The binder covered a mixed surface on its target, a SnoaL-like domain-containing protein. Aromatic side chains from the target's helices and strands lay alongside loops that offered acidic groups and exposed backbone.

Target sequence: MDRSSAQQWLDRYVASWLSYDPDAIGALFSDDVAYRYHAYDEPVVGRDAVVASWVADGGQDGTSTRDAPGTYEASYAPLAVDGDVVVAQGTTTYRRRPDGPVHQVYDNCFVMRFDAEGRCREFTEFYVLRPG

Starting minibinder, 84 residues: MKAETFGNVVLFDYEGHRYALVKEGNRYRLFRMADPNASLADALRSLRLPKIPANHRFARRILDRYGIQFDRRRGKFVRVEDLR

Modelled complex:
């Protein structure tokens, strides 16, 4: 990985999240990916499990538990690239409605390892919710 | 209502419905209560029934909204304010 390819992957991460397209999300990861939403969790293991953990929608009657279109934005960039290891930083901003005021801001750090095909095989998310 | 917790379960209201969020290992599951006024006891009895997967970002936002963390050592949800 170099900084350019790392940035392209991060842009695809955000784009796949905005679309909630399971195929786009799955293409980010290796078959054997280990994905941690918290550093202290056991990983979600395997591409299909990661996709499911991301896209699952428990809402009913017109309600959705997915992030609604226009209510969030994210900007991530590589802080460091060392061989197949990438450390990224950025922010995620949420609003309750598309044109509303900012509701929550997270500061994010991702620690990642890539395979030879440029797919992420290890992903650990670190984040802090800014005090409101 | 404030969210209520017992063990690996958080009972909360969201967009006109009452839900139980359940942590099972590294996964979250969700159960919508048929009764919008269901108690925690009702939720615990209902969790023998099939649950649906919950996406992790939704779970994170609910837990953060109510100041709840999962205490891995104790195997249960706790309120952050009770840790101080």

The binder's second helix presented Arg57, Arg60 and Arg61 to the target's Trp17, Glu125 and Asp67, respectively. Its strands and loops met two target loops, one around Asp41 and the other around Asp61. The structures and changes in binding described here were all computed, not measured. In each round, mutations were made in the best design so far, called the template.

## Round 1: R61P

With R61P, the predicted affinity of the binder for the target fell sharply. Arg61, in the second helix, had formed a salt bridge with the target's Asp67 and rested against its Tyr94. The variant could not be placed reliably on the target. Proline removed the charge and, lacking a backbone NH, probably disturbed the helix too.

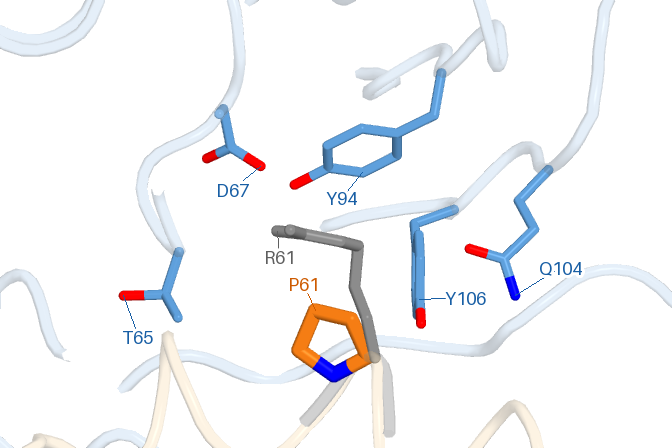
R61P laid onto the template's pose, with the old side chain gray, the new one orange and target residues, including Asp67 and Tyr94, blue. The close-ups each come from a single predicted structure, whose polar contacts are dashed; some don't hold up in repeat predictions, and the text doesn't count them.

## Round 2: R57L

The computed affinity of the R57L variant came out far behind the template's. In the same helix, Arg57 had hydrogen-bonded to the target's Tyr13 and lain against its Trp17 and Trp54. Leucine gave no dependable model of the complex, suggesting that hydrophobicity could not replace a long, cationic side chain among these rings.

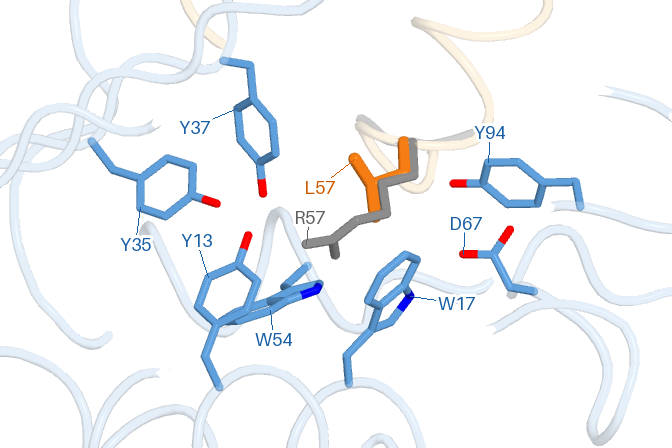
R57L beside target Tyr13, Trp17 and Trp54.

## Round 3: A54D

The prediction for A54D read as a large loss in affinity. The binder's loop residue Ala54 had only grazed the target's Ser53 and Ala56, yet aspartate left the binding geometry uncertain. Such light contacts did not explain the size of the loss.

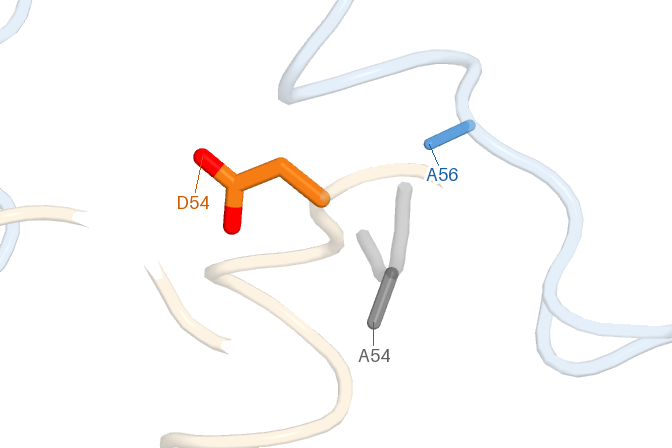
A54D beside target Ala56.

## Round 4: Y19F

Our model suggested that Y19F had little effect on recognition of the target. Tyr19, on the binder's third strand, had brushed the target's Gly58 and Thr63, and phenylalanine still brushed Thr63. The hydroxyl appeared to contribute little, and the template kept its tyrosine.

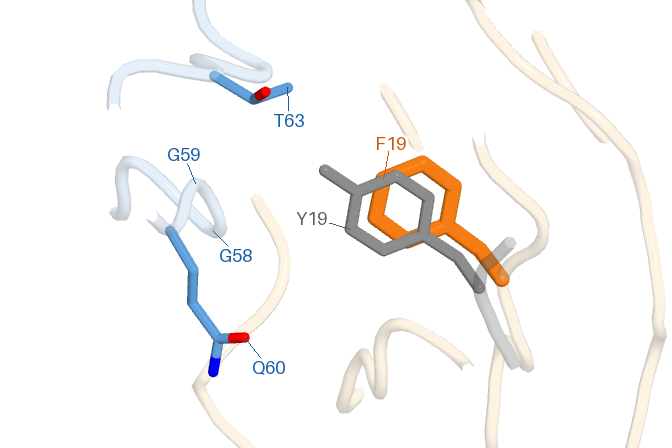
Y19F near target Gly58 and Thr63.

## Round 5: K23I/N55W

With K23I/N55W, modelled affinity dropped steeply. Lys23, on the third strand, had paired with the target's Asp41, while the loop residue Asn55 had hydrogen-bonded to the backbone of target Ala56. No convincing complex emerged once both polar side chains were replaced, and either mutation could have been responsible.

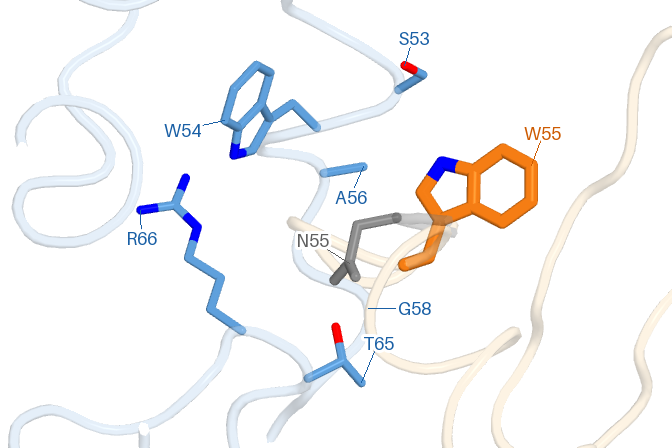
N55W laid onto the template's pose, near target Trp54, Ala56 and Thr65.

## Round 6: R57V

Set against the template, the R57V variant trailed far behind in predicted affinity and had no well-defined binding mode. Valine is short, branched and a poor helix former. It could not reproduce arginine's hydrogen bond to target Tyr13 and probably fell short of the neighbouring tryptophans.

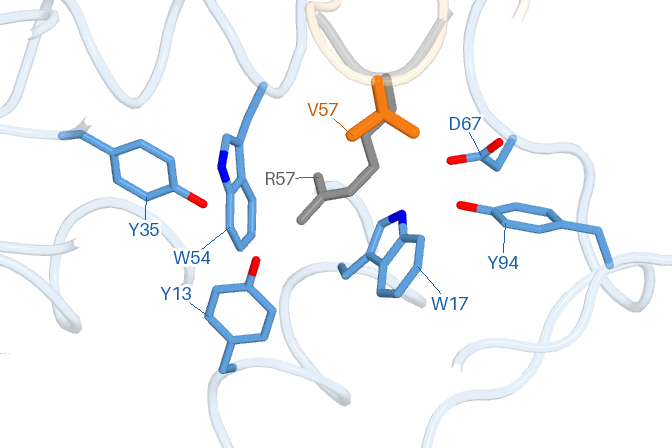
R57V facing target Tyr13, Trp17 and Trp54.

## Round 7: R72P

The computed verdict on R72P was a probable gain in affinity, and the variant became the template. Arg72, in a binder loop, had lain against the target's Tyr40 and hydrogen-bonded to its backbone. Proline kept only the packing, but may have stiffened the loop in a useful shape.

Elsewhere, binder Tyr28 gained a hydrogen bond to target His38, and binder Asp64 settled against target Tyr106. The binder's His56 and Arg57 lost contact with the target's Ser53 and Trp54, respectively.

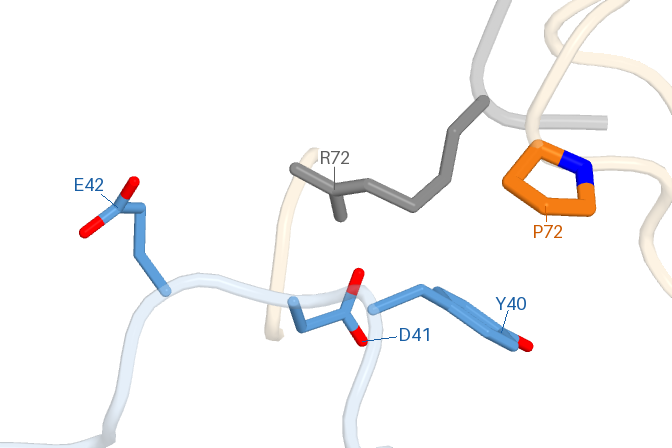
R72P beside target Tyr40, Asp41 and Glu42.

## Round 8: N55S/H56Y

The model indicated that N55S/H56Y hindered recognition. Asn55 had hydrogen-bonded to the target backbone at Trp54 and Ala56, whereas serine bonded to Thr65 instead. In the binder's helix, Tyr56 kept histidine's contact with target Tyr37 and restored a backbone hydrogen bond to Ser53. Farther away, binder Lys23 lost its salt bridge to target Asp41, a possible cost that could not be assigned to either mutation alone.

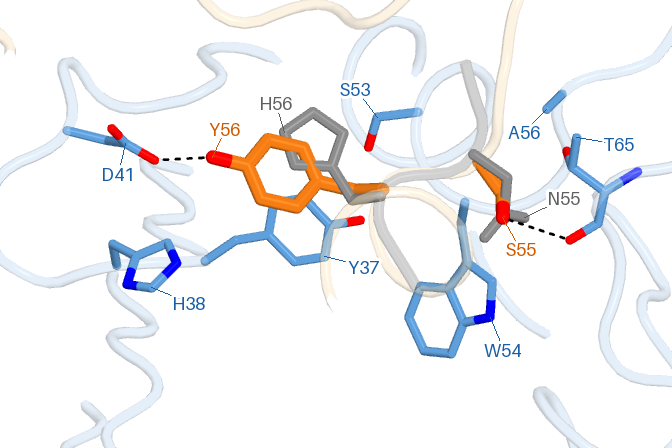
N55S/H56Y among target Tyr37, Ser53, Ala56 and Thr65.

## Round 9: R57D

With R57D, expected affinity fell a long way, and no trustworthy pose remained. Arg57 had still engaged the target's Tyr13 and Trp17. Aromatic faces attract cations, so a short, negative side chain was probably a poor match.

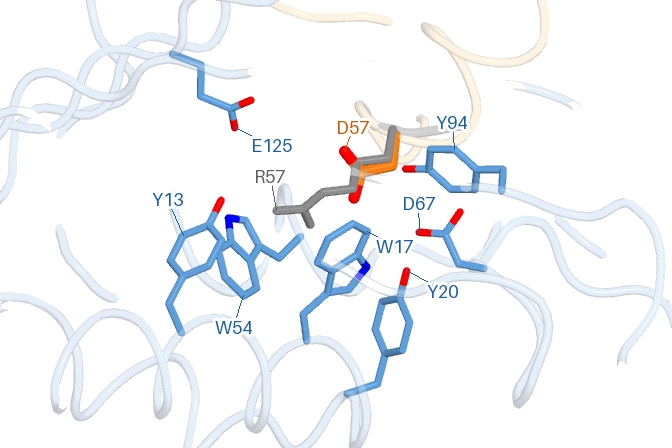
R57D laid onto the template's pose, near target Tyr13, Trp17 and Glu125.

## Round 10: F58I

The modelled affinity of the F58I variant came out behind the template's. Phe58, in the second helix, had leaned on the target's Thr65, while isoleucine met Arg66 and Asp67 instead. The hydrogen bond from binder Tyr28 to target His38 also disappeared. A flat ring may have fitted this target loop better than a branched side chain.

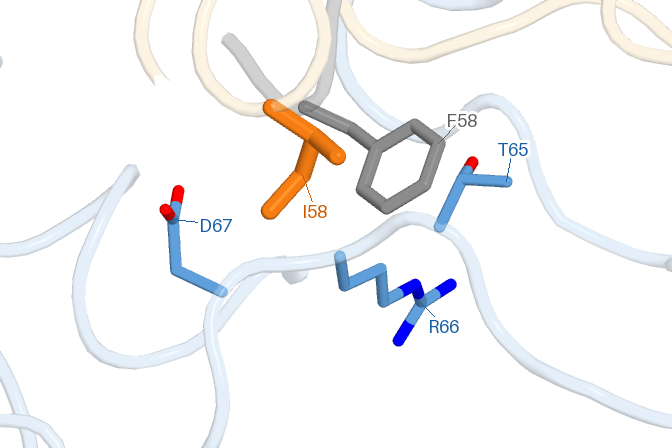
F58I against target Thr65, Arg66 and Asp67.

## Round 11: R29L/F31R

The prediction for R29L/F31R pointed to a gain in affinity, and both mutations entered the template. Neither position, on the binder's fourth strand, had made a lasting target contact. Leu29 still made none, and Arg31 only skimmed the target's Gln60.

The benefit may have been indirect: binder Arg32 now packed against target Asp61, and the backbones of binder Pro53 and Asn55 gained hydrogen bonds to target Gly58 and Thr65, respectively. Neither mutation was tested alone.

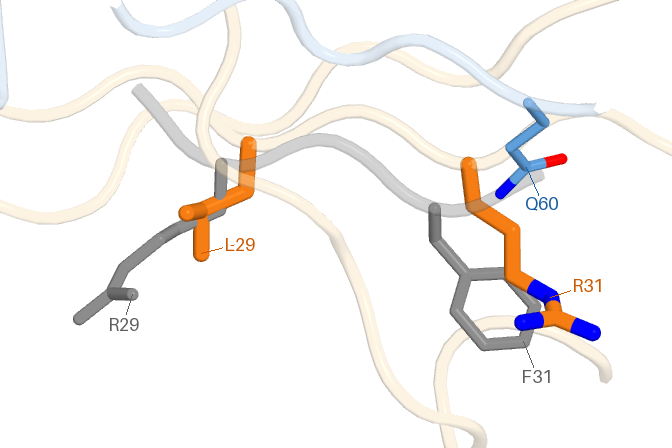
R29L/F31R with target Gln60.

## Round 12: I52A

Our model suggested that I52A enhanced recognition, and it was carried forward. Ile52, in a binder loop, had touched the target's Gly58 and Gln60. Alanine retained only the Gly58 contact, and binder Asn55 lost its packing with target Arg66. The contacts did not explain the gain, although a smaller side chain may have eased crowding.

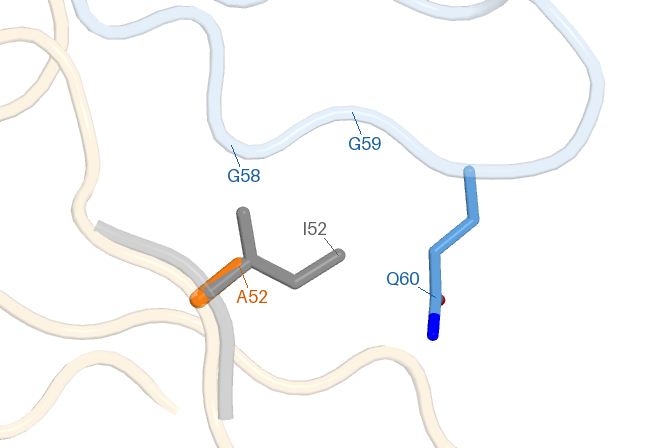
I52A beside target Gly58, Gly59 and Gln60.

## Round 13: R57E

With R57E, predicted affinity declined steeply. Arginine's packing against target Trp17 was lost, and glutamate lay close to the target's Glu125, where the like charges presumably repelled each other. Binder Asn55 also lost its hydrogen bond to the backbone of target Ala56.

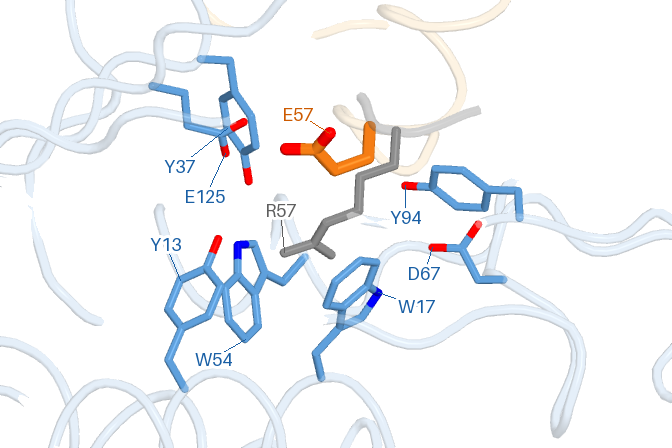
R57E near target Trp17 and Glu125.

## Round 14: L30Y/P53A

The L30Y/P53A variant fell short of the template in computed affinity. On the fourth strand, Tyr30 turned leucine's glancing contacts with target Gly58 and Thr65 into packing and hydrogen-bonded to the backbone of Thr63. However, binder Ala53 lacked proline's backbone hydrogen bond to target Gly58, and binder Arg32 let go of target Gln60. New contacts at one position thus did not ensure a better interface overall.

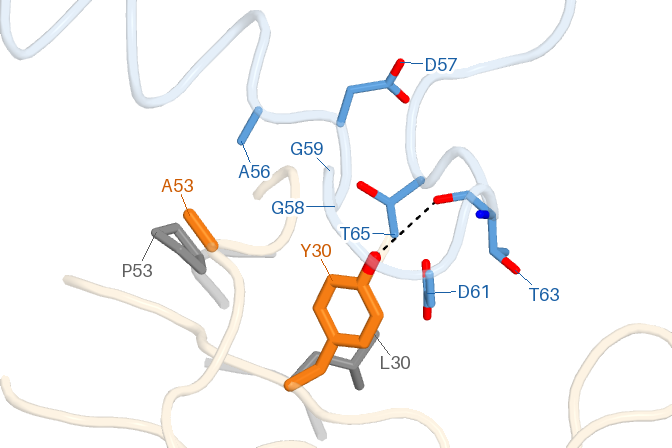
L30Y/P53A along target Gly58, Thr63 and Thr65.

## Round 15: R32I

R32I read as a probable loss in modelled affinity. Arg32, on the fourth strand, had packed against the target's Gln60 and Asp61, with a backbone hydrogen bond to the former and a salt bridge to the latter. Isoleucine preserved only the packing with Gln60, suggesting that this acidic loop preferred a positive partner.

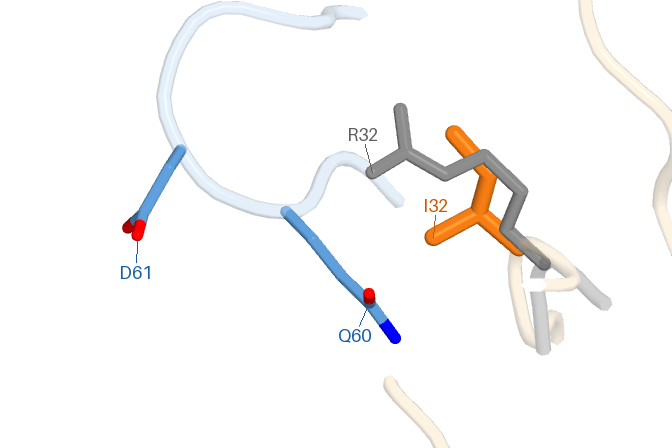
R32I beside target Gln60 and Asp61.

## Round 16: K23Q

The model suggested that K23Q severely hindered recognition. Lysine's salt bridge to target Asp41 vanished, and glutamine found no stable partner. The binder's Asn26, Tyr28 and Phe70 also lost contacts with the target's Asp41, His38 and Tyr40, respectively. The charge pair therefore seemed to anchor a wider patch.

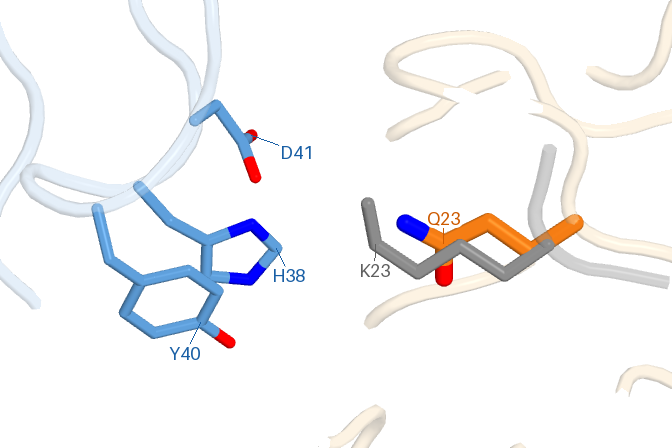
K23Q near target His38, Tyr40 and Asp41.

## Round 17: R57M

With R57M, computed affinity fell markedly. Where arginine had rested on target Trp17, methionine made only faint contacts with that ring and its surroundings. Binder Arg32 gained a hydrogen bond to target Thr63, but binder Asn55 lost its bond to target Ala56. Length and flexibility apparently did not suffice without arginine's charged guanidinium group.

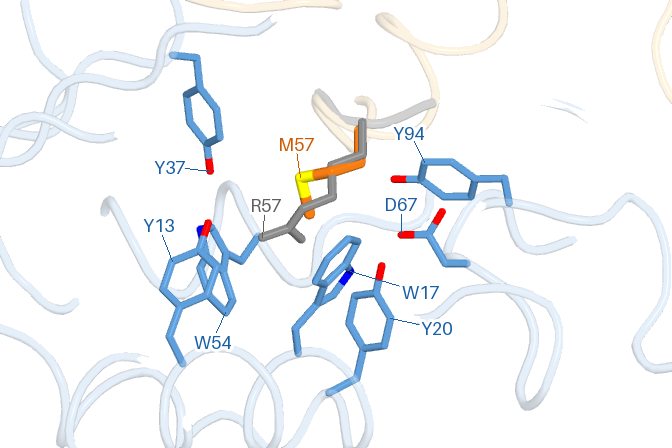
R57M among target Trp17, Tyr20, Trp54 and Tyr94.

## Round 18: N55M/R60W

The predicted affinity of the N55M/R60W variant came out far below the template's. Arg60, in the second helix, had paired with the target's Glu125 and lain against Tyr106 and Tyr127, whereas tryptophan met the target's His38, Tyr40 and Asp41. Binder Met55 touched target Tyr20 and Arg66 and made a backbone hydrogen bond to Ala56, but lacked asparagine's side-chain bonds. Both mutations traded polar interactions for packing, and their effects could not be separated.

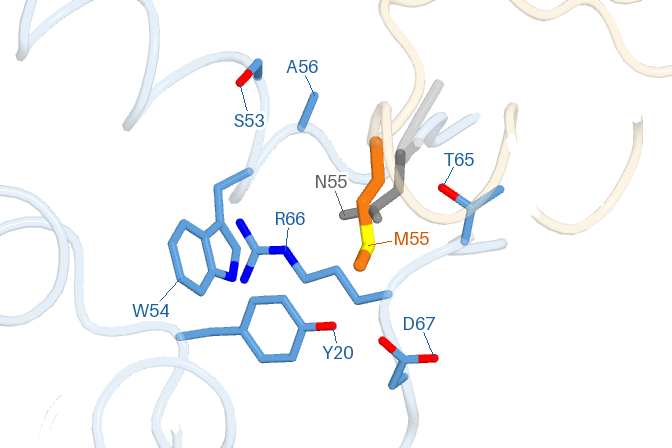
N55M near target Tyr20, Ala56 and Arg66.

## Round 19: K23Y/F58T

The reading for K23Y/F58T was a large predicted loss in affinity. Tyr23 replaced the salt bridge to target Asp41 with a hydrogen bond. Thr58 kept phenylalanine's contact with target Thr65 and added a hydrogen bond to its backbone. As with K23Q, binder Tyr28 and Phe70 lost their hold on target His38 and Tyr40, hinting at a need for lysine's charge, although F58T may have contributed.

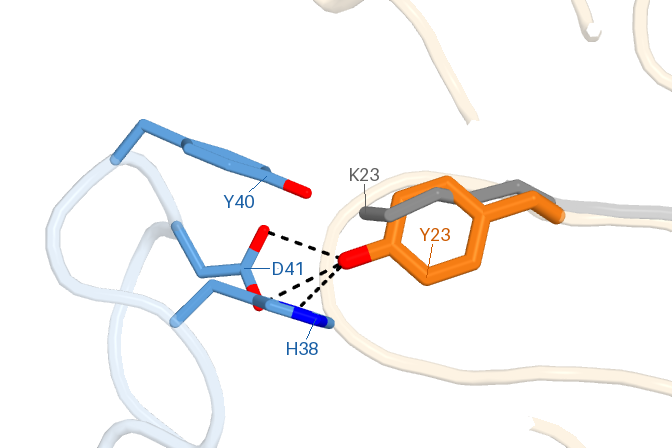
K23Y beside target His38, Tyr40 and Asp41.

## What the target wants from a binder

The best design carried R29L/F31R/I52A/R72P. Its predicted binding was far better than that of the start, and its interface was modelled with confidence.

Final sequence: MKAETFGNVVLFDYEGHRYALVKEGNRYLLRRMADPNASLADALRSLRLPKAPANHRFARRILDRYGIQFDPRRGKFVRVEDLR

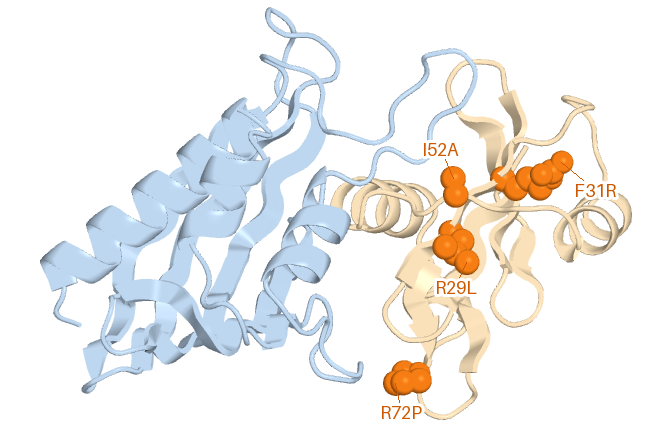
The final complex, with the target pale blue, the binder pale orange and the side chains that differ from the start as orange spheres.

The predictions favored positive side chains opposite the target's acids: binder Lys23 with Asp41, Arg32 with Asp61, Arg60 with Glu125 and Arg61 with Asp67. The evidence was cleanest for the first two, since Arg60 was changed only in a pair and Arg61 only to proline. They also strongly favored arginine at binder position 57, beside target Trp17, where every hydrophobic or acidic replacement tried fared far worse.

Around these charges, the favored binder had an aromatic ring at position 58, small side chains at 52 and 54, and proline at 72 against target Tyr40. Leu29 and Arg31 were favored as a pair. Asn55 and Pro53 supplied hydrogen bonds to the target backbone, although neither was tested alone. The changes to avoid, by these predictions, were neutralizing the interface's key positive charges, placing an acid at 54 or 57, and putting proline in the binding helix.